# An antibody Fv on the Arg34–Tyr38 face of SR1

The binder covered a surface of SR1 protein made of short strands and loops, where charged side chains lay among aliphatic and aromatic ones.

Target sequence: MLTIKCADCKTKIMKYKKIGRGKVLRCYRDRITRLYDYKVEGDELKCGNCGNVIGDIEKKQVDMNQHSFTYSGHKEKK

Starting design: VH: EVQLLESGPGLVKPSQTLSLTCTVSGGSVSDLRYLWSWIRQHPGKGLEWIGYILSSFLEIYNPSLKSRVAMSVDTSKNQFSLTLSSVTAADTAVYYCARVKALYEIFEIWGQGTLVTVSS VL: DIQMTQSPSSLSASVGDRVTIACRASQSIDDDLNWYQQKPGKAPKLLIYAADNLASGVPSRFSGSGSGTDFTLTISSVRPEDFATYFCQQYEGQPTTFGQGTKVDIK

Backbone model:
């Protein structure tokens, strides 16, 4: 379980169940387990505190902007 | 003024599916600033969170109920709904719908609640 | 799941009494705790959020304190309209969970 934070202001955005090792390129919608300080404008998921664009919302996933977020916690095994 | 109202059958037989609808007035169920939740209160006991939904984007359920629960949004009627399958007497409760602010997870605006009794 | 244990389960108080209600978490929840008031036949109403922040429109006789595992709701001088059941809610863990409540009755 990872906690995703805004890279600009360090505000918590969401918790995400990352399965497998590797970069967080996508956050699949069905693995998002909690929301915090978010904003959705059009197809963009943004930090609710500062407006930094965290990723683009697609049909089954959020395509993550790699420089816009940090994370902590543990990635889970298959 | 935003108001929420639960509707659905007050009596459900064991093994059937419980279906409830929350009608939102004075606001929009598609408002992405808010989560829309179902909560239940067992007789003489505390509250249990069932799940919440963010428009048609995201559905998050209590793990204890996840195998039996589904939620959905009907934007044309400005409603969101709950189904709970394979009910038993343990599912007898007052069911509330609520508008939730994700920051601090505040259950901000509640419906009046509807009693659902699961009985033969 | 994080279990929330409230104490006492019920208490009796006279108007003007100082009332203190405790809530204990089964693990640290930092300050991620809300308090609600529920009157018979009504839905809960928010009193306190993030352990010690008074919600808008809530009288100043209500206050919250604590962090980690031990939390307190205080009514400095109870009034007739305060006889109700009080619930804590943690939101650090998933799922969010509630205490079983503390009923405050007139003595």

Every structure here was modelled, and every gain, loss or tie is a computed estimate, not a measurement. Numbering is sequential along each chain. Binder residues are marked VH or VL, and unmarked residues belong to the target.

## Along the central strand

The first candidate was VH R33S + VL Q94T. VH Arg33 grazed Tyr38, and VL Gln94 hydrogen-bonded to the backbone of Thr33. Predicted binding was essentially unchanged. Serine and threonine preserved these contacts, suggesting that neither needed a long side chain. The starting design was retained.

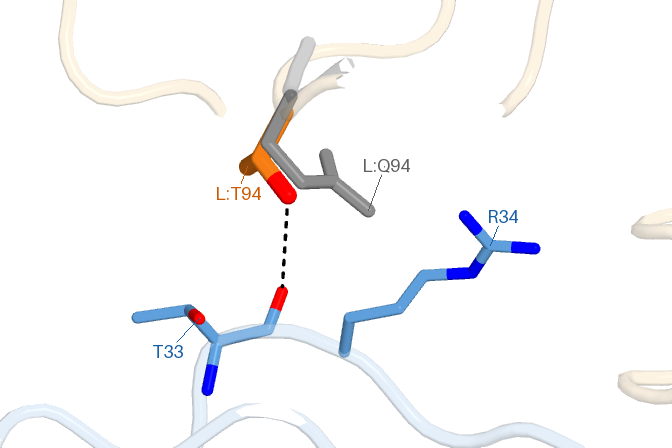
VL Q94T beside Thr33 and Arg34, with the old side chain gray, the new one orange and target residues blue. In every panel, a dashed line is a polar contact in that particular model; only those that persist from model to model count as bonds in the text.

VH L58D + L103Y replaced two leucines, the first packed against Arg29, Ile32 and Leu35, the second against Asp37. The pair was predicted to bind far worse, with no reliable pose. Placing a carboxylate against hydrophobic side chains was a plausible cost.

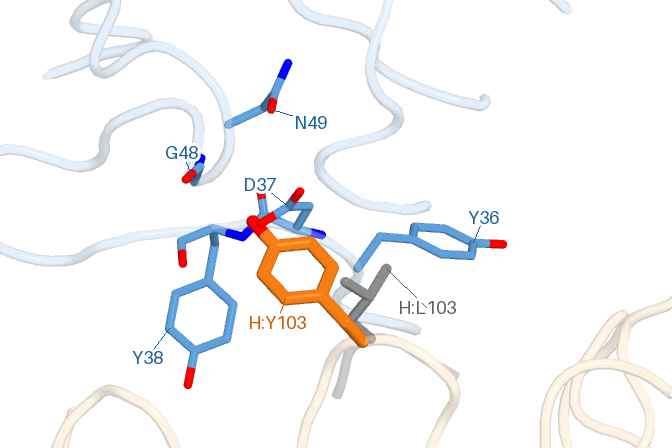
VH L103Y near Tyr36, Asp37 and Tyr38, overlaid on the earlier pose.

VH E105Y + VL Y91E altered two partners of Arg34: VH Glu105 formed a salt bridge with it, while VL Tyr91 supplied packing and a backbone hydrogen bond. The calculation disfavored the exchange and left the pose uncertain. Charge and ring were apparently not interchangeable between these sites.

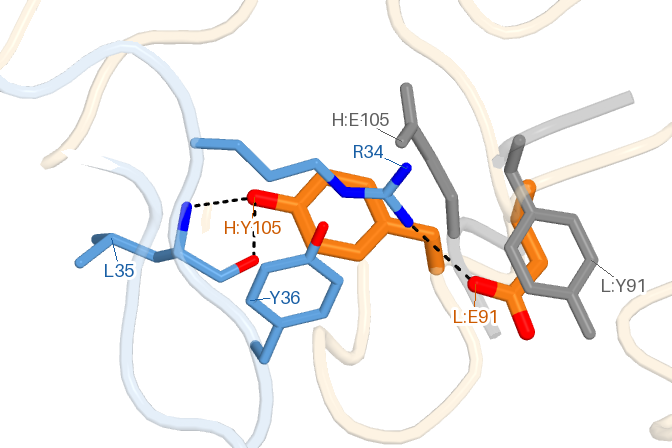
VH E105Y + VL Y91E with Arg34, Leu35 and Tyr36.

In VH L54Y + A102G, the original leucine rested on Tyr38 and the alanine on Leu35 and Tyr38. This candidate was strongly disfavored and had no dependable pose. Tyrosine may have crowded the site, or glycine loosened the loop.

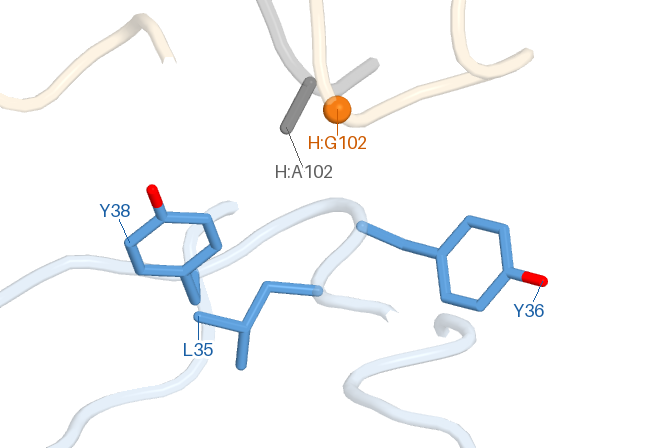
VH A102G near Leu35, Tyr36 and Tyr38.

VH Y52W + L103N enlarged a ring that skimmed Thr33, Arg34 and Leu35, and replaced the leucine on Asp37. Much worse binding was predicted, without a clear pose. The indole may not have fitted, and asparagine offered less nonpolar surface.

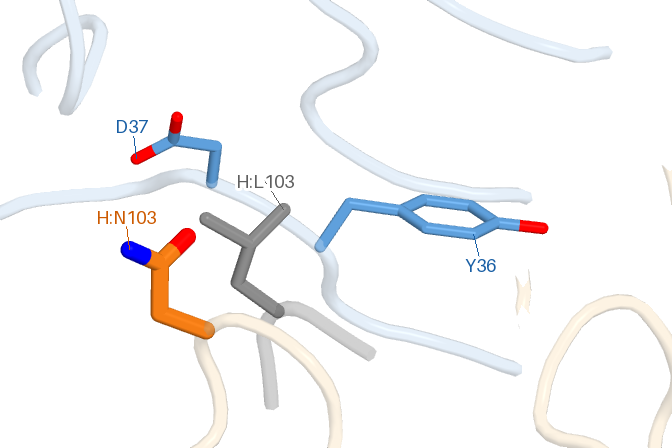
VH L103N beside Tyr36 and Asp37.

VH L35F + L103K + VL Y91G changed a leucine in marginal contact with Leu35 and Tyr38, the leucine on Asp37, and the tyrosine on Arg34. It was predicted to bind better and became the best design so far.

VH Phe35 now packed against Leu35 and Tyr38. VH Lys103 lay along Asp37, formed a salt bridge with it, and made a backbone-to-backbone hydrogen bond with Tyr36. VL Gly91 gave up packing but kept the backbone bond to Arg34. Nearby, VL Glu92 gained a salt bridge to Lys12 and moved its backbone bond from Lys15 to Tyr36, while VH Ala102 lost its packing on Leu35. Fuller packing and complementary charge probably helped, though no swap was tested alone.

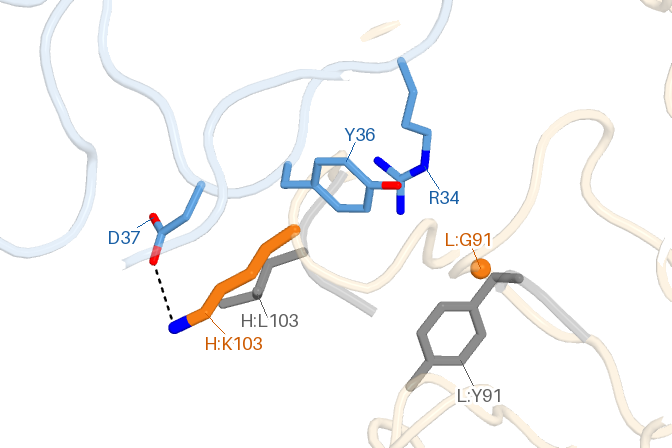
VH L103K + VL Y91G with Arg34, Tyr36 and Asp37.

## The hydrophobic patch and its charged neighbors

VH F35W + F57N + VL E92S followed. VH Phe35 covered Leu35 and Tyr38, VH Phe57 had packed on Arg29, Ile57 and Val62 in the starting design, and VL Glu92 paired with Lys12 and Lys15. The calculation heavily disfavored the trio and settled on no pose. Crowding, lost packing or lost charge could each have contributed.

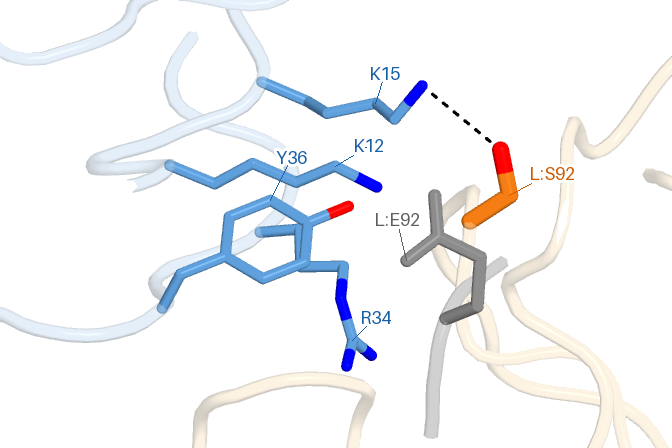
VL E92S with Lys12, Lys15, Arg34 and Tyr36.

VH Y52F + E105D removed a hydroxyl from a ring that brushed Arg34 and shortened the acid paired with that arginine. Although conservative, the swaps were predicted to bind far worse, and the pose was unresolved. The earlier contacts did not explain so large a loss.

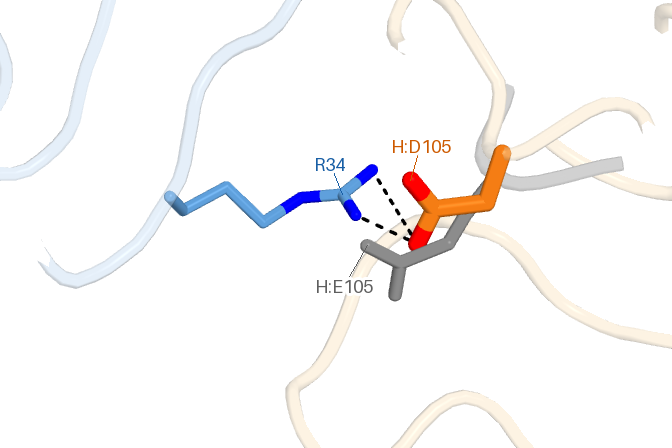
VH E105D beside Arg34.

VH L58F + I60L reshaped the leucine on Arg29, Ile32 and Leu35 and the isoleucine on Thr33. This too was strongly disfavored. VH Phe58 kept Ile32 and Leu35 but lost Arg29, and VH Leu60 hardly reached Thr33. Shape seemed to matter as well as hydrophobicity.

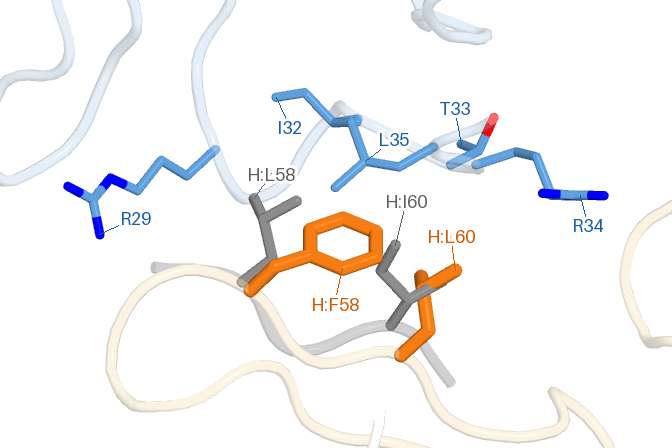
VH L58F + I60L with Arg29, Ile32, Thr33 and Leu35.

VH Y34V + L58I + E105D combined a swap at the fringe of Tyr38 with changes to that same leucine and to the acid on Arg34. The calculation was indifferent, and the swaps were not kept. VH Val34 stayed peripheral, VH Ile58 packed on Ile32 and Leu35, and VH Asp105 maintained the salt bridge. This cast suspicion on VH Y52F in the earlier pair. Since isoleucine also lost Arg29, that contact alone was unlikely to explain the result with VH Phe58.

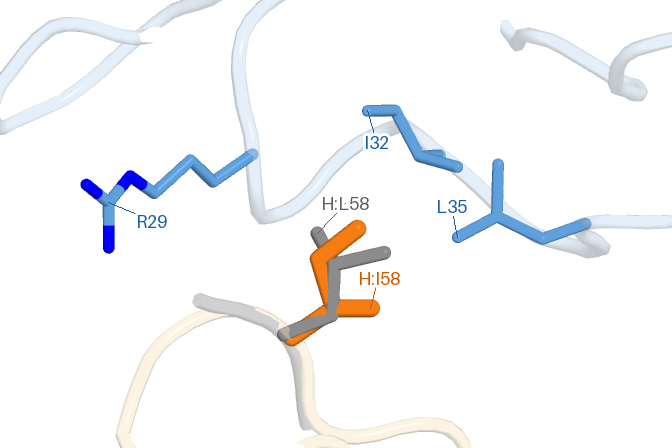
VH L58I with Arg29, Ile32 and Leu35.

## Backbone contacts and the surroundings of Arg34

VH L32G + A102S + K103P involved three residues with backbone hydrogen bonds, to Tyr38, Arg34 and Tyr36 respectively. Their side chains touched Val40, Tyr38 and Asp37. Predicted binding became much worse.

The contacts shifted: VH Gly32 bonded to the Val40 backbone, VH Ser102 packed on Tyr36 and Tyr38, and VH Pro103 bonded to Arg34 and rested on Tyr36. Proline has neither a charge nor a backbone NH, and the loss of the Asp37 salt bridge and Tyr36 bond probably outweighed the new contacts.

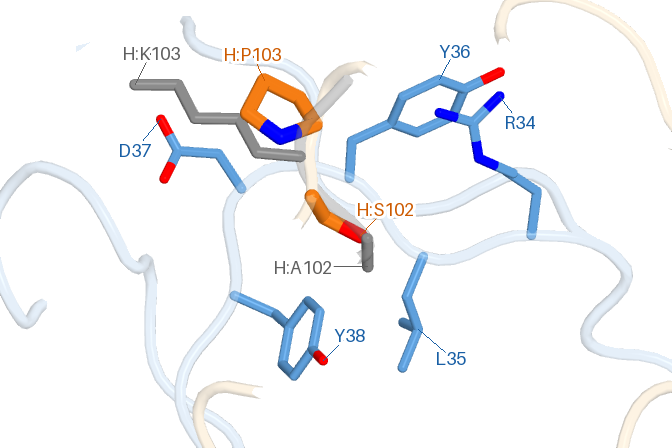
VH A102S + K103P along the stretch from Arg34 to Tyr38.

VH R33S + VL Q94H revisited an arginine that grazed Tyr38 and a glutamine that by now only skimmed Thr33 and Arg34. The calculation favored it, making it the best design so far.

VL His94 both packed on Arg34 and hydrogen-bonded to it, as suits a flat, polar ring, while VH Ser33 remained marginal. VH Phe57 gained Ile32 and Gln61, and VL Glu92 gained a backbone bond to Arg34 but lost its Lys15 salt bridge. VH Leu54 eased off Tyr38, and VH Ala102 lost its bond to Arg34. Histidine was the likelier source of the gain, since VH R33S had appeared in a neutral candidate, albeit on another background.

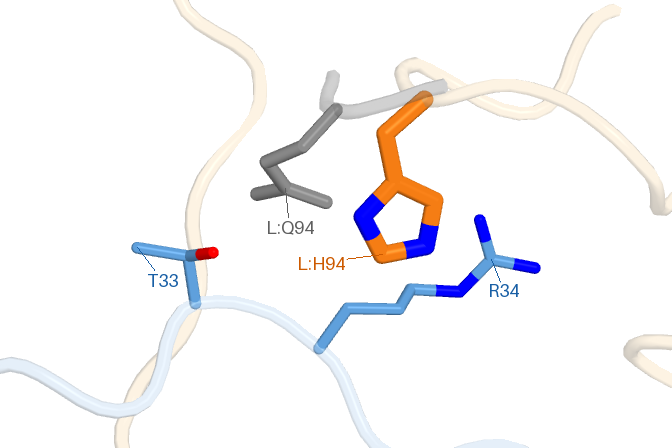
VL Q94H beside Thr33 and Arg34.

VH L58I + VL E92K + G93P changed the leucine on Ile32 and Leu35, the acid paired with Lys12, and a glycine at the edge of Arg34. It was predicted to bind far worse and yielded no trustworthy pose. As VH Ile58 had been tolerated before, repulsion from Lys12 or a proline-strained loop seemed more likely causes.

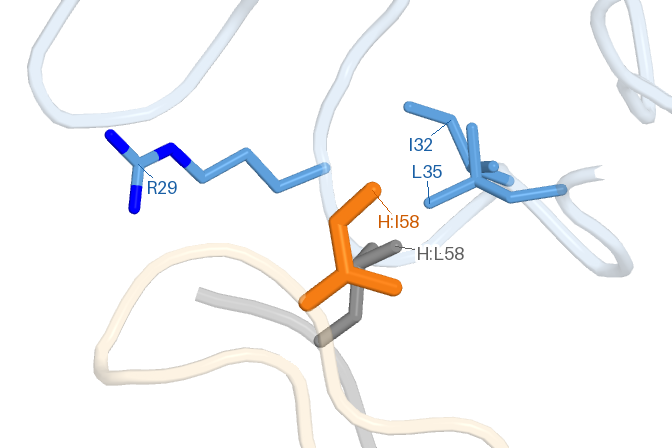
VH L58I near Arg29, Ile32 and Leu35.

VH S33L + VL G91K enlarged the serine near Tyr38 and the glycine whose backbone bonded to Arg34. The calculation strongly disfavored it, leaving the pose undefined. Another positive charge may have been unwelcome near the arginine.

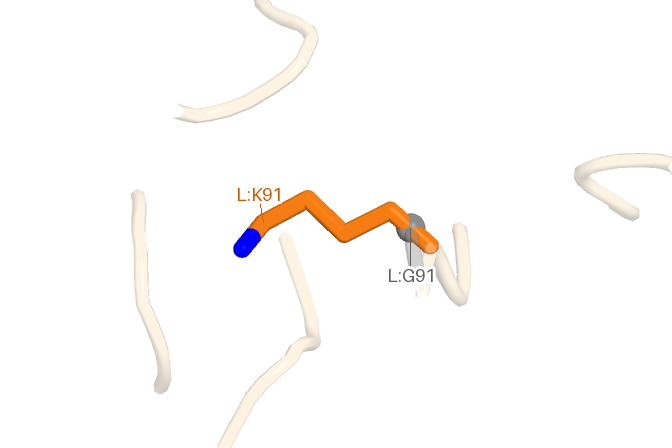
VL G91K overlaid on the earlier pose, with no target residue close enough to draw.

VH F57N + VL G91H replaced that glycine and the ring spanning Arg29, Ile32, Ile57, Gln61 and Val62. Far worse binding was predicted, again without a firm pose. Asparagine probably could not cover so broad a patch.

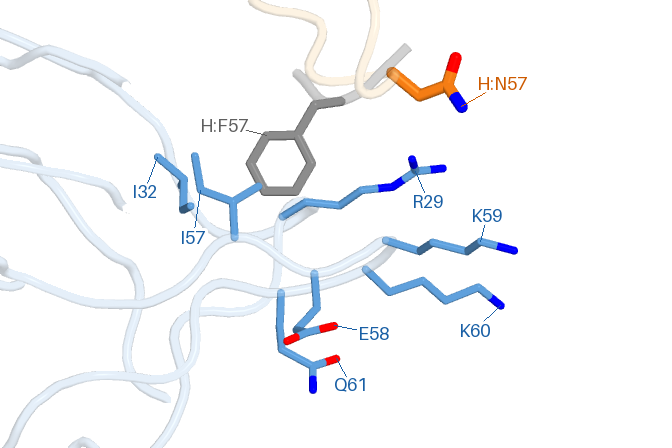
VH F57N overlaid on the earlier pose, near Arg29, Ile32, Ile57 and Gln61.

VH F57D + VL G91Q altered the same ring and glycine. It was also heavily disfavored, with no credible pose. A possible pairing with Arg29 apparently did not repay the lost packing, though the VL swap could have shared the cost.

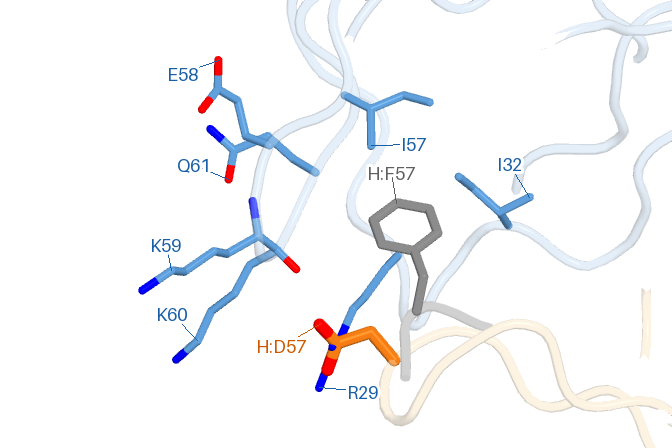
VH F57D overlaid on the earlier pose, near Arg29, Ile32, Ile57 and Gln61.

## Around Tyr38 and the periphery

VH F35Y + L54F added bulk to the phenylalanine packed on Leu35 and Tyr38 and to a leucine just touching them. The pair was predicted to bind much worse and could not be placed reliably. Space there may have been limited, consistent with the earlier candidates containing VH Trp35 or VH Tyr54.

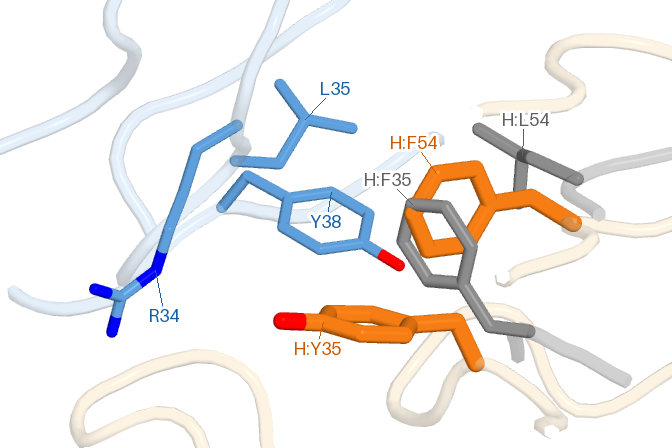
VH F35Y + L54F with Arg34, Leu35 and Tyr38.

VH S30G + VL D30G replaced two residues with no persistent target contact. The calculation favored the pair, and both swaps were kept. Neither glycine made steady contact either, so the interface did not explain the gain. Altered loop geometry was one possibility.

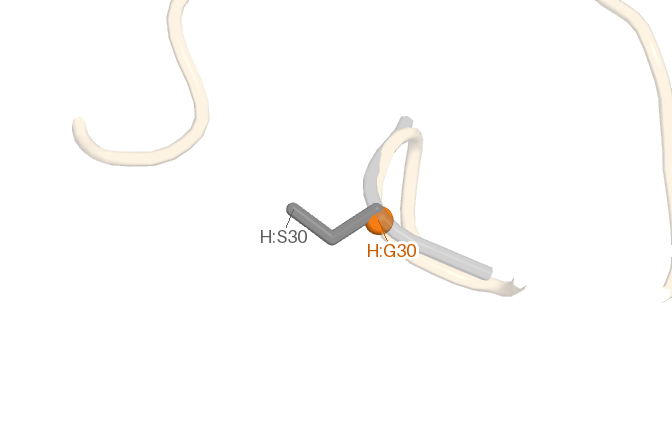
VH S30G, with no target residue close enough to draw.

## What this surface asks of a binder

That candidate was the best overall, carrying VH S30G + R33S + L35F + L103K + VL D30G + Y91G + Q94H. It was predicted to bind far better than the starting design, with a confidently modelled interface.

Final design: VH: EVQLLESGPGLVKPSQTLSLTCTVSGGSVGDLSYFWSWIRQHPGKGLEWIGYILSSFLEIYNPSLKSRVAMSVDTSKNQFSLTLSSVTAADTAVYYCARVKAKYEIFEIWGQGTLVTVSS VL: DIQMTQSPSSLSASVGDRVTIACRASQSIGDDLNWYQQKPGKAPKLLIYAADNLASGVPSRFSGSGSGTDFTLTISSVRPEDFATYFCQQGEGHPTTFGQGTKVDIK

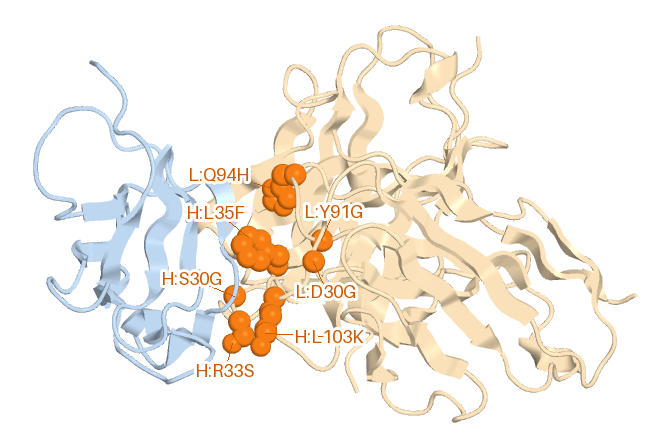
The final complex, with the target pale blue, the binder pale orange and side chains that differ from the start as orange spheres.

The predictions favored closely fitted hydrophobic side chains: VH Phe57 across Arg29, Ile32, Ile57, Gln61 and Val62, VH Leu58 or isoleucine on Ile32 and Leu35, and VH Phe35 on Leu35 and Tyr38. VH Ala102 and VH Leu32 added packing on Tyr38 and Val40, respectively.

Among polar contacts, they favored VH Lys103, pairing with Asp37 while its backbone bonded to Tyr36. Arg34 was best served by VL His94, backbone bonds from VL Gly91 and VL Glu92, and an acid at VH 105, although the final model showed only packing from that acid.

The calculation disfavored candidates with small polar residues at VH 57 or 58, larger aromatics at VH 35, 54 or 58, replacements for VH Tyr52, proline at VH 103, polar side chains at VL 91, or loss of the acid at VL 92. Because all these swaps came in combinations, each individual preference remains an inference.